# Reviewing a Helical Minibinder Against a Receiver Domain

The target is a response regulator receiver domain-containing protein from Sphingomonadaceae, possibly one domain of a longer chain.

Target sequence: MNRTSPPYPCVAIVDDEECVRTALAGLLRSVDVHSDLFESGLRLLEHDLSHFTLVLSDIQMPGLSGIELLDRIHSIAPDLPVALMTAFPDAEWRQRALEKGAYRFLAKPLDADAVIAMIEGLLGGAGQA

The binder is a 71-residue minibinder whose two long helices, helix 1 and helix 2, are joined by a short loop.

Starting binder sequence: MRRRRRRRRLLRLLRELYFFALLNWRAYEKSHRRFMKRVPDPEKRRRIRREYERKKREYYRELDRIARLLR

Here is the predicted structure of the unmutated complex.
Amino acid sequence: MNRTSPPYPCVAIVDDEECVRTALAGLLRSVDVHSDLFESGLRLLEHDLSHFTLVLSDIQMPGLSGIELLDRIHSIAPDLPVALMTAFPDAEWRQRALEKGAYRFLAKPLDADAVIAMIEGLLGGAGQA
Amino acid sequence: MRRRRRRRRLLRLLRELYFFALLNWRAYEKSHRRFMKRVPDPEKRRRIRREYERKKREYYRELDRIARLLR
């Protein structure tokens, strides 16, 4: 880990519900992980995606869905992990999301330990490869 | 002291977890309410409501456990 130059990792959180964005930002802050909050996928796509280590997005959003966002992100930045969240997980949606390259598929209400473990795995995995 | 600093860090994590869990449930609750409007069959609505209430009790039981750890 080089402390002299590299930017800190940042998680993009995309969800149209303010309380979800606030909850996740607080959770990530408690483990010293920065996040940028977006109310929609279109807002996220206005930014340079190279800034982010992970995108954590809701599936069911007005306008651009999380599945559509996943496709758009991977057309621009194919190596950027995208984890998807939903209150209504079913096997077909899970399978579809993973086949499209979703890094994880998460059910709401979110499991805080699972979210933290996912992010720590991404940040820590760089040293193992 | 290392023990005092570790205790402060643990308490901060527990508070953030409690705050996360409260907002996490409120978001789920809003989604559940919207979903129920799209379920016209009264018997299916009753079954879904019973399942929701069971999940709510279990979730708040865990929330209460976290709150006790904050004391």

Every structure and every verdict on binding below was computed; none was measured in a laboratory.

## The site on the target

Receiver domains are signalling modules, typically switched by phosphorylation of a conserved aspartate. The site here has three characters. One is a greasy patch, formed by the target's C19, V20, A23, L24, L27 and A112, with T22 at its side. The second is a charged region, where the acidic D16, E17 and D58 lie near the basic K108. The third is a set of loops that offer A87, F88, P109 and L110.

In the starting model, helix 1 of the binder did most of the work. F20 and L23 sat on the greasy patch, N24 hydrogen-bonded to the backbone of L110, Y28 lay against K108 and P109, and K30 and R34 formed salt bridges with E17. Helix 2 contributed Y59, against P109.

## Helix 1 over C19, V20 and the P109–L110 loop

Step 1 made one edit, A27G, in the middle of helix 1. The result was a far better predicted binder, and G27 was carried into the reference. A27 had only grazed the target's C19 and V20, and G27 touched them just as lightly, along with E17. The larger changes were in its neighbours: R26 now packed on C19, Y28 reached A87, and K30 lay along E17 as well. A likely reason is that removing even a methyl group let the helix settle closer here.

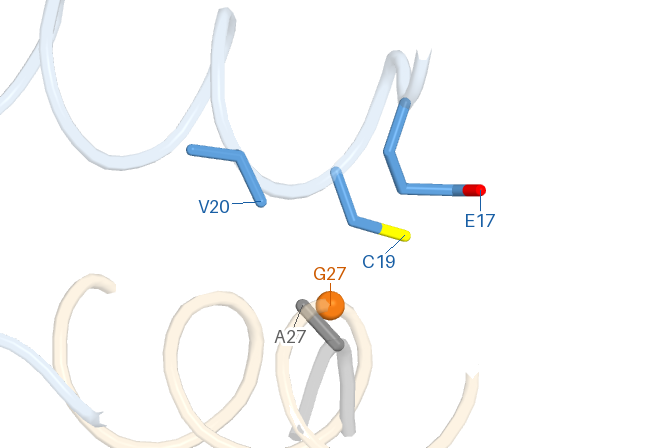
Close-up of A27G, with the old side chain in gray, the new one in orange and the target's E17, C19 and V20 in blue. Each close-up shows one of several predicted models, with close polar atoms joined by dashes; some don't hold up in repeat predictions, and the text doesn't count them.

Step 2 combined N24M + H32Y + F35L, all on helix 1. Predicted binding was stronger, and all three edits joined the reference. N24 had packed on P109 and L110 and hydrogen-bonded to the backbone of L110. M24 gave up that bond but kept both contacts and added V20 and A23. Y32 packed on F88, which H32 had only brushed, while L35 held the contact with F88 that F35 had made. Elsewhere, F20 gained L24, Y28 gained F88, and K55 on helix 2 lost P109. The added nonpolar contact at position 24 may have outweighed the lost hydrogen bond, but the three edits were never separated.

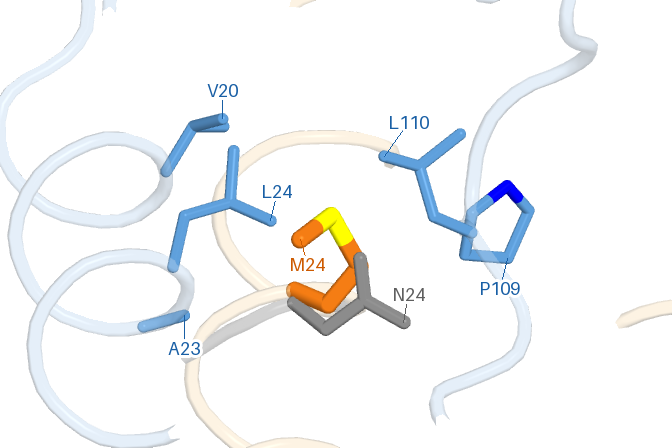
Close-up of N24M beside the target's V20, A23, L24, P109 and L110.

Step 3 changed two neighbours, L23S + M24R. The pair was predicted to impair binding severely, so the reference stood. In the reference, L23 packed on C19, T22 and A23, and M24 covered V20, A23, P109 and L110. The model could not place the edited binder reliably, so its new contacts cannot be read. A small polar side chain and a charged one probably suit this greasy surface poorly, though the step does not show which did more harm.

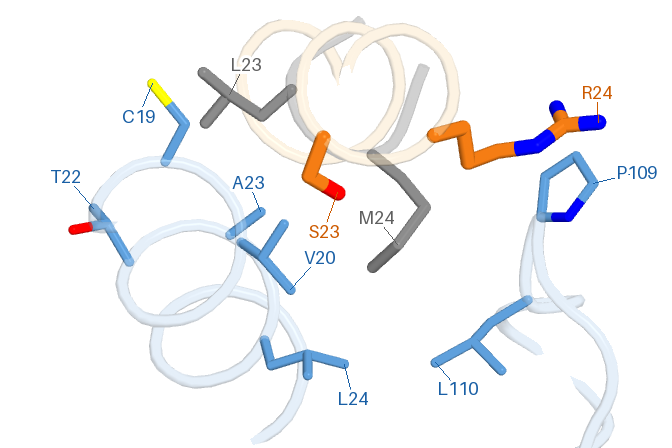
Close-up of L23S and M24R, with the target's C19, V20, T22, A23, L24, P109 and L110.

Step 4 tried F20I + L23W + R26Y. This was a far poorer predicted binder, and the edits were dropped. F20 had been the broadest nonpolar contact, touching A23, L24, L27, L110 and A112; L23 covered C19, T22 and A23, and R26 packed on C19. Again the model gave no dependable placement. Isoleucine and tryptophan are both hydrophobic, so the trouble may have been one of size and shape rather than polarity, with the blame unassigned among the three.

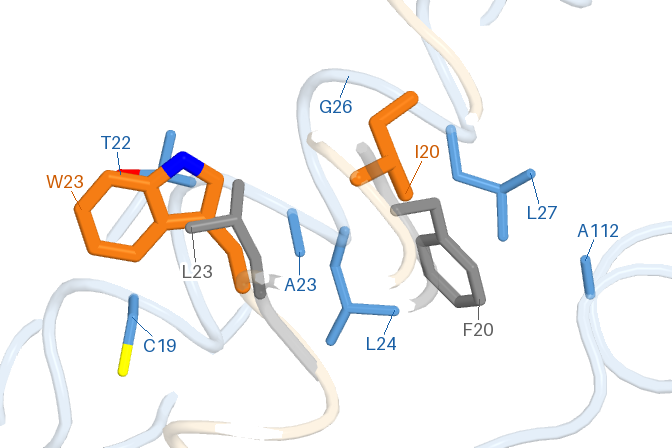
Close-up of F20I and L23W, with the target's C19, T22, A23, L24, G26, L27 and A112.

Step 5 tested F20L + M24F + R26Y. Predicted binding was much weaker, and the reference did not change. The contacts at stake were those of F20 across the greasy patch, of M24 on V20, A23, P109 and L110, and of R26 on C19. No trustworthy pose emerged for the variant. The substitutes at 20 and 24 were still nonpolar, which hints that fit matters as well as greasiness, but R26Y was present here and in step 4 and cannot be cleared.

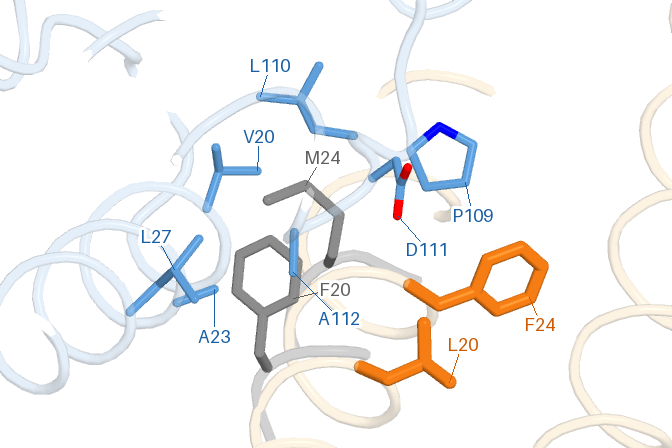
Close-up of F20L and M24F, the variant laid onto the earlier design's pose, with the target's V20, A23, L27, P109, L110, D111 and A112.

Step 6 joined M24N + G27S on helix 1 with Y59F on helix 2. It was expected to be a far weaker binder and was set aside. N24 recovered the hydrogen bond to the backbone of L110 and stayed on P109 and L110, but lost M24's contacts with V20 and A23. S27 formed hydrogen bonds with E17 and K108. F59 had no lasting contact, whereas Y59 had packed on P109. R26, Y28 and K30 also lost their contacts with C19, F88 and E17 respectively. The new polar bonds apparently did not repay the lost packing, though the edits' shares remain unknown.

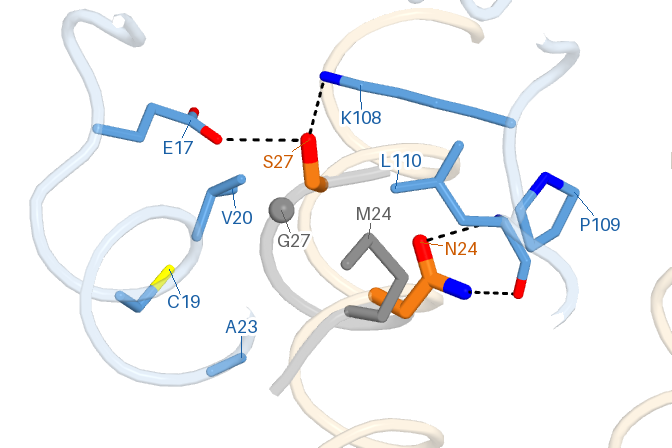
Close-up of M24N and G27S, with the target's E17, C19, V20, A23, K108, P109 and L110.

## Around D58 and K108

Step 7 paired S31D on helix 1 with V39S in the loop between the helices. Together they were predicted to improve binding, and both entered the reference. S31 had only skimmed A87 and F88. D31 packed on A87 and formed a salt bridge with K108, although it also sat near D58, a like charge. Neither V39 nor S39 held a steady contact. K55 regained P109, while W25 lost P109 and R26 lost its packing on C19. Attraction to K108 may have outweighed repulsion from D58, but V39S was not tested apart.

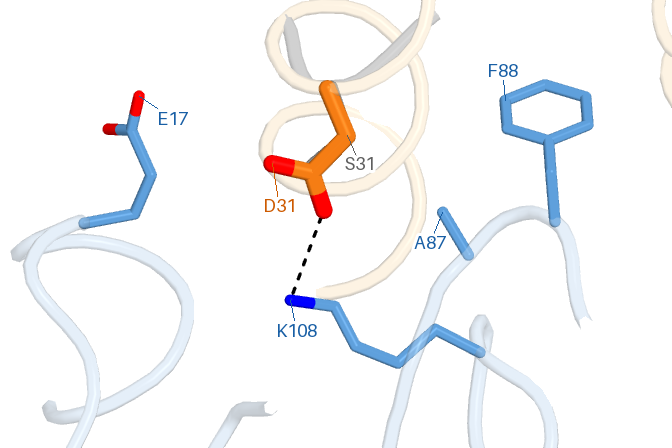
Close-up of S31D, with the target's E17, A87, F88 and K108.

## Along the greasy patch, from S30 to C19

Step 8 made a single edit, F20W. It gave a far poorer predicted binder, and F20 stayed. W20 still packed on A23, L27, L110 and A112, added D111 and hydrogen-bonded to the backbone of A23; only L24 was lost. W25 also packed on P109 again. That contact list does not account for so large a drop. The bulk of tryptophan may strain the fit, but this is a guess.

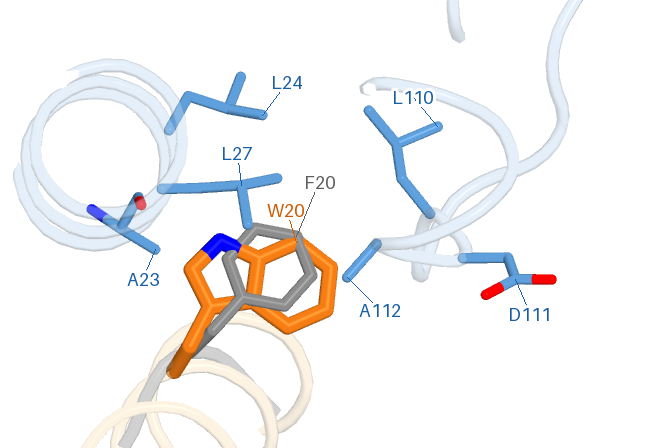
Close-up of F20W, with the target's A23, L24, L27, L110, D111 and A112.

Step 9 brought together L13R, near the start of helix 1, with Y52F + Y59S on helix 2. Predicted binding was stronger, and all three were carried forward. L13 had no steady contact, whereas R13 formed a hydrogen bond with S30. F52 grazed F88 just as Y52 had. S59 kept only a light touch on P109, where Y59 had packed. The new polar contact at S30 is a plausible contributor, but the gain belongs to the set.

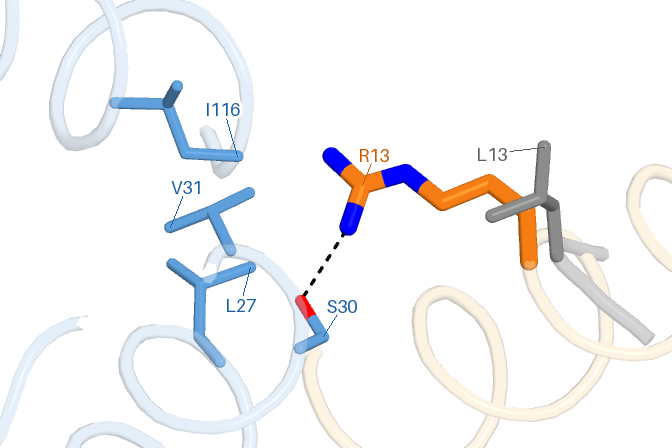
Close-up of L13R, with the target's L27, S30, V31 and I116.

Step 10 combined L23W + R34V on helix 1. The pair was a poorer predicted binder, and the reference was kept. L23 had packed on C19, T22 and A23, but W23 kept only C19. R34 had formed a salt bridge with D16, and V34 had no steady contact. Losing a charge pair beside an acidic residue would be expected to cost something, as would the reduced packing, and the step cannot divide the two.

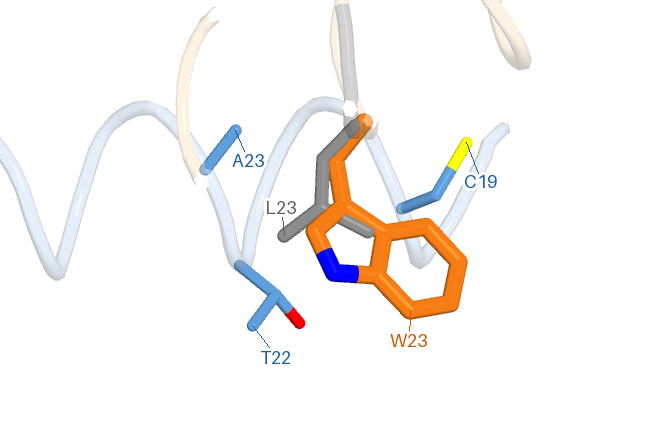
Close-up of L23W, with the target's C19, T22 and A23.

Step 11 edited R26L on helix 1 and D64R + R65E on helix 2. Predicted binding was essentially unchanged, and the edits were not retained. R26 had barely met C19, and L26 did no more. Positions 64 and 65 were clear of the target before and after. With so little contact altered, a flat result is unsurprising.

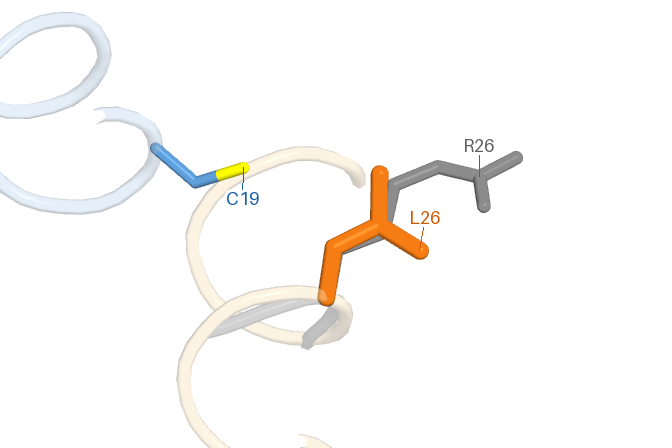
Close-up of R26L, with the target's C19.

## Helix 2 beside F88, P109 and D111

Step 12 tried I48V + E62K. It was predicted to bind about as well as the reference, which stayed in place. V48 packed on F88 as I48 had, being a slightly smaller side chain of the same kind. E62 had touched nothing, while K62 formed a salt bridge with D111.

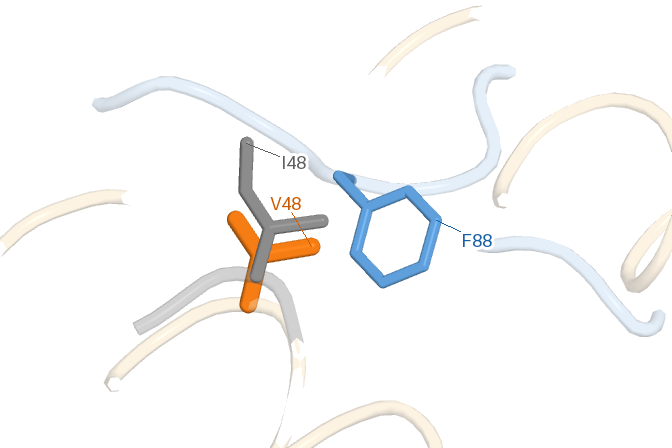
Close-up of I48V, with the target's F88.

Step 13 tested E62K alone. Again there was no real change in predicted binding, and E62 remained. The salt bridge between K62 and D111 reappeared. Opposite charges explain the contact, but it brought no visible gain; perhaps it is too exposed to add much.

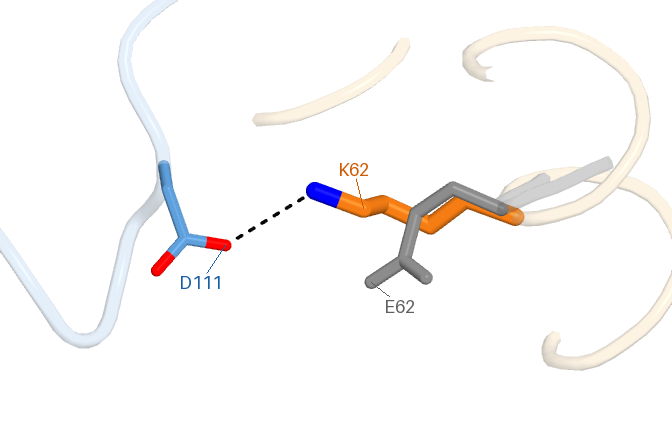
Close-up of E62K, with the target's D111.

Step 14 made one edit, K55F. It was predicted to impair binding greatly, so K55 was kept. Both K55 and F55 packed on P109, and no other contact change was seen. The contacts therefore leave this large loss unexplained.

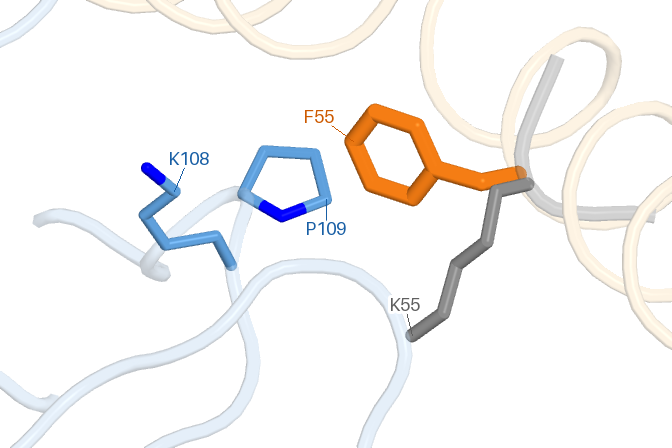
Close-up of K55F, with the target's K108 and P109.

## Helix 1 again, from A112 to K108

Step 15 set L17F + F20S + Y28F together. This was a far weaker predicted binder, and none of the edits was kept. F17 packed on L27 and A112, where L17 had only grazed A112. S20 hydrogen-bonded to the backbone of A23 and L27 and still packed on both, but lost L24, L110 and A112. F28 kept all of Y28's contacts. Elsewhere, the binder's E16 gained a salt bridge with the target's R29, M24 lost V20, K30 lost its packing on E17, and D31 moved out of D58's reach. Serine is probably too small and polar to replace F20, though the other edits may have contributed.

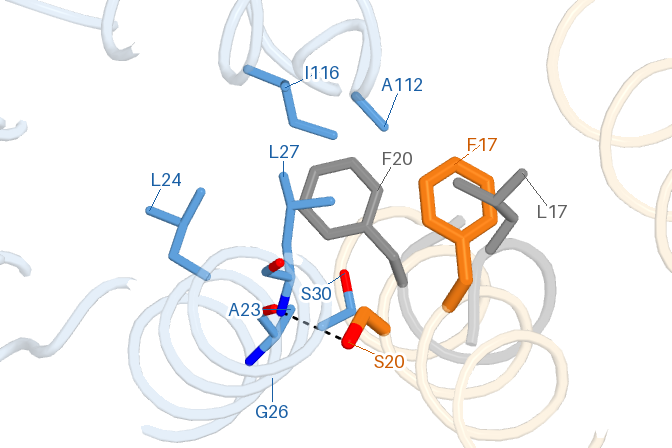
Close-up of L17F and F20S, with the target's A23, L24, G26, L27, S30, A112 and I116.

Step 16 combined M24Q + K30R + D31S. Predicted binding was weaker, and the reference held. Q24 hydrogen-bonded to the backbone of L110 and kept P109 and L110, but lost V20 and A23. R30 matched K30, both packing on E17 and forming a salt bridge with it. S31 only brushed A87 and F88, without D31's salt bridge to K108. The lost nonpolar and charged contacts are both reasonable suspects, and they cannot be told apart.

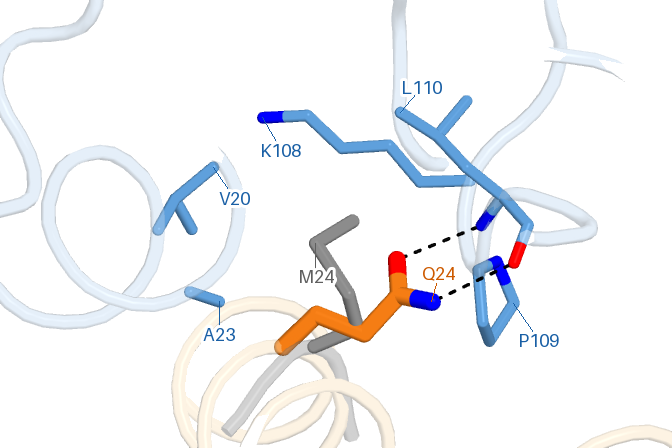
Close-up of M24Q, with the target's V20, A23, K108, P109 and L110.

Step 17 changed R15A, near the start of helix 1. The prediction was much the same as before, and R15 stayed. Neither side chain had a steady contact with the target, which fits the flat result.

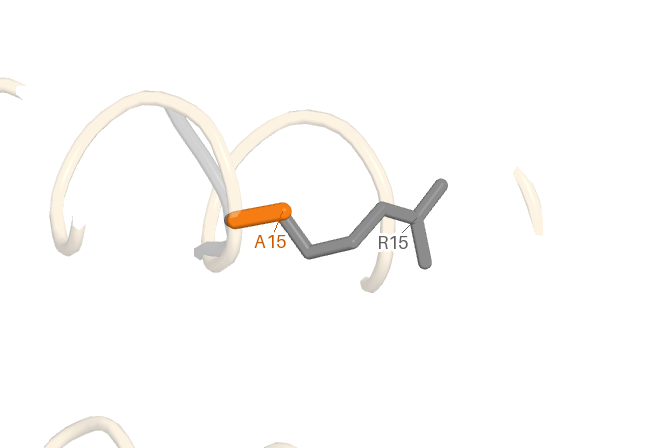
Close-up of R15A, where no target residue is close enough to be drawn.

## The design that stood

The best design overall was the one reached at step 9. It is a far better predicted binder than the starting design, and its modelled interface is confident.

Final binder sequence: MRRRRRRRRLLRRLRELYFFALLMWRGYEKDYRRLMKRSPDPEKRRRIRREFERKKRESYRELDRIARLLR

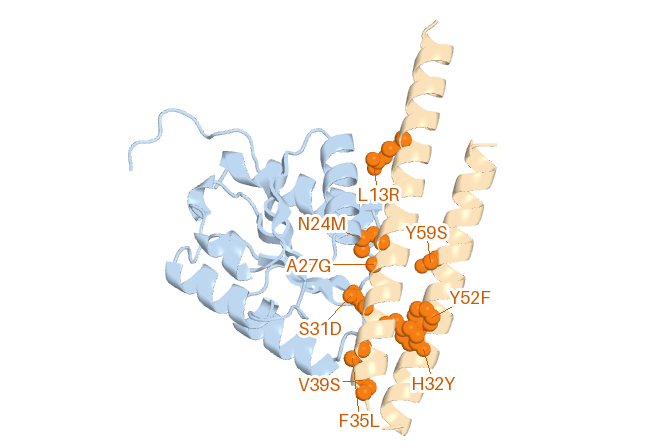
The whole final complex, target in pale blue and binder in pale orange, with the side chains that differ from the start shown as orange spheres.

## What this target wants from a binder

The predictions favor a helix 1 that is greasy where it meets the patch and charged where it meets the charged residues. F20 is the clearest anchor. Tryptophan alone was predicted to be much worse there, and isoleucine, leucine and serine all appeared in combinations that fared badly. Leucine at 23 and methionine at 24 are also favored, to cover C19 through A23 and reach P109 and L110. Polar or charged replacements at 24 did poorly each time they were tried on M24, even when asparagine or glutamine bonded to the backbone of L110, but always alongside other edits.

Position 27 favors glycine: its gain over alanine was isolated, while serine failed only in company. Around the charged residues, the modelled contacts support a basic K30 facing E17, R34 facing D16, and D31 facing K108, with the caution that D31 also lies near D58. R13 may help through S30. None of these four has been isolated.

Y28, Y32, L35 and I48 supply the contacts around F88, and valine at 48 looked tolerable. On helix 2, K55 is worth keeping even though its contacts do not explain why phenylalanine was so costly. New charge at 62 bought nothing, and changes at 15 made no clear difference.

What to avoid, on these predictions, is trading buried nonpolar contact for an extra hydrogen bond, or assuming that a larger aromatic will fill the patch better. The most useful next comparisons would be single edits at 13, 24, 31 and 34, where the present lessons still rest on combinations.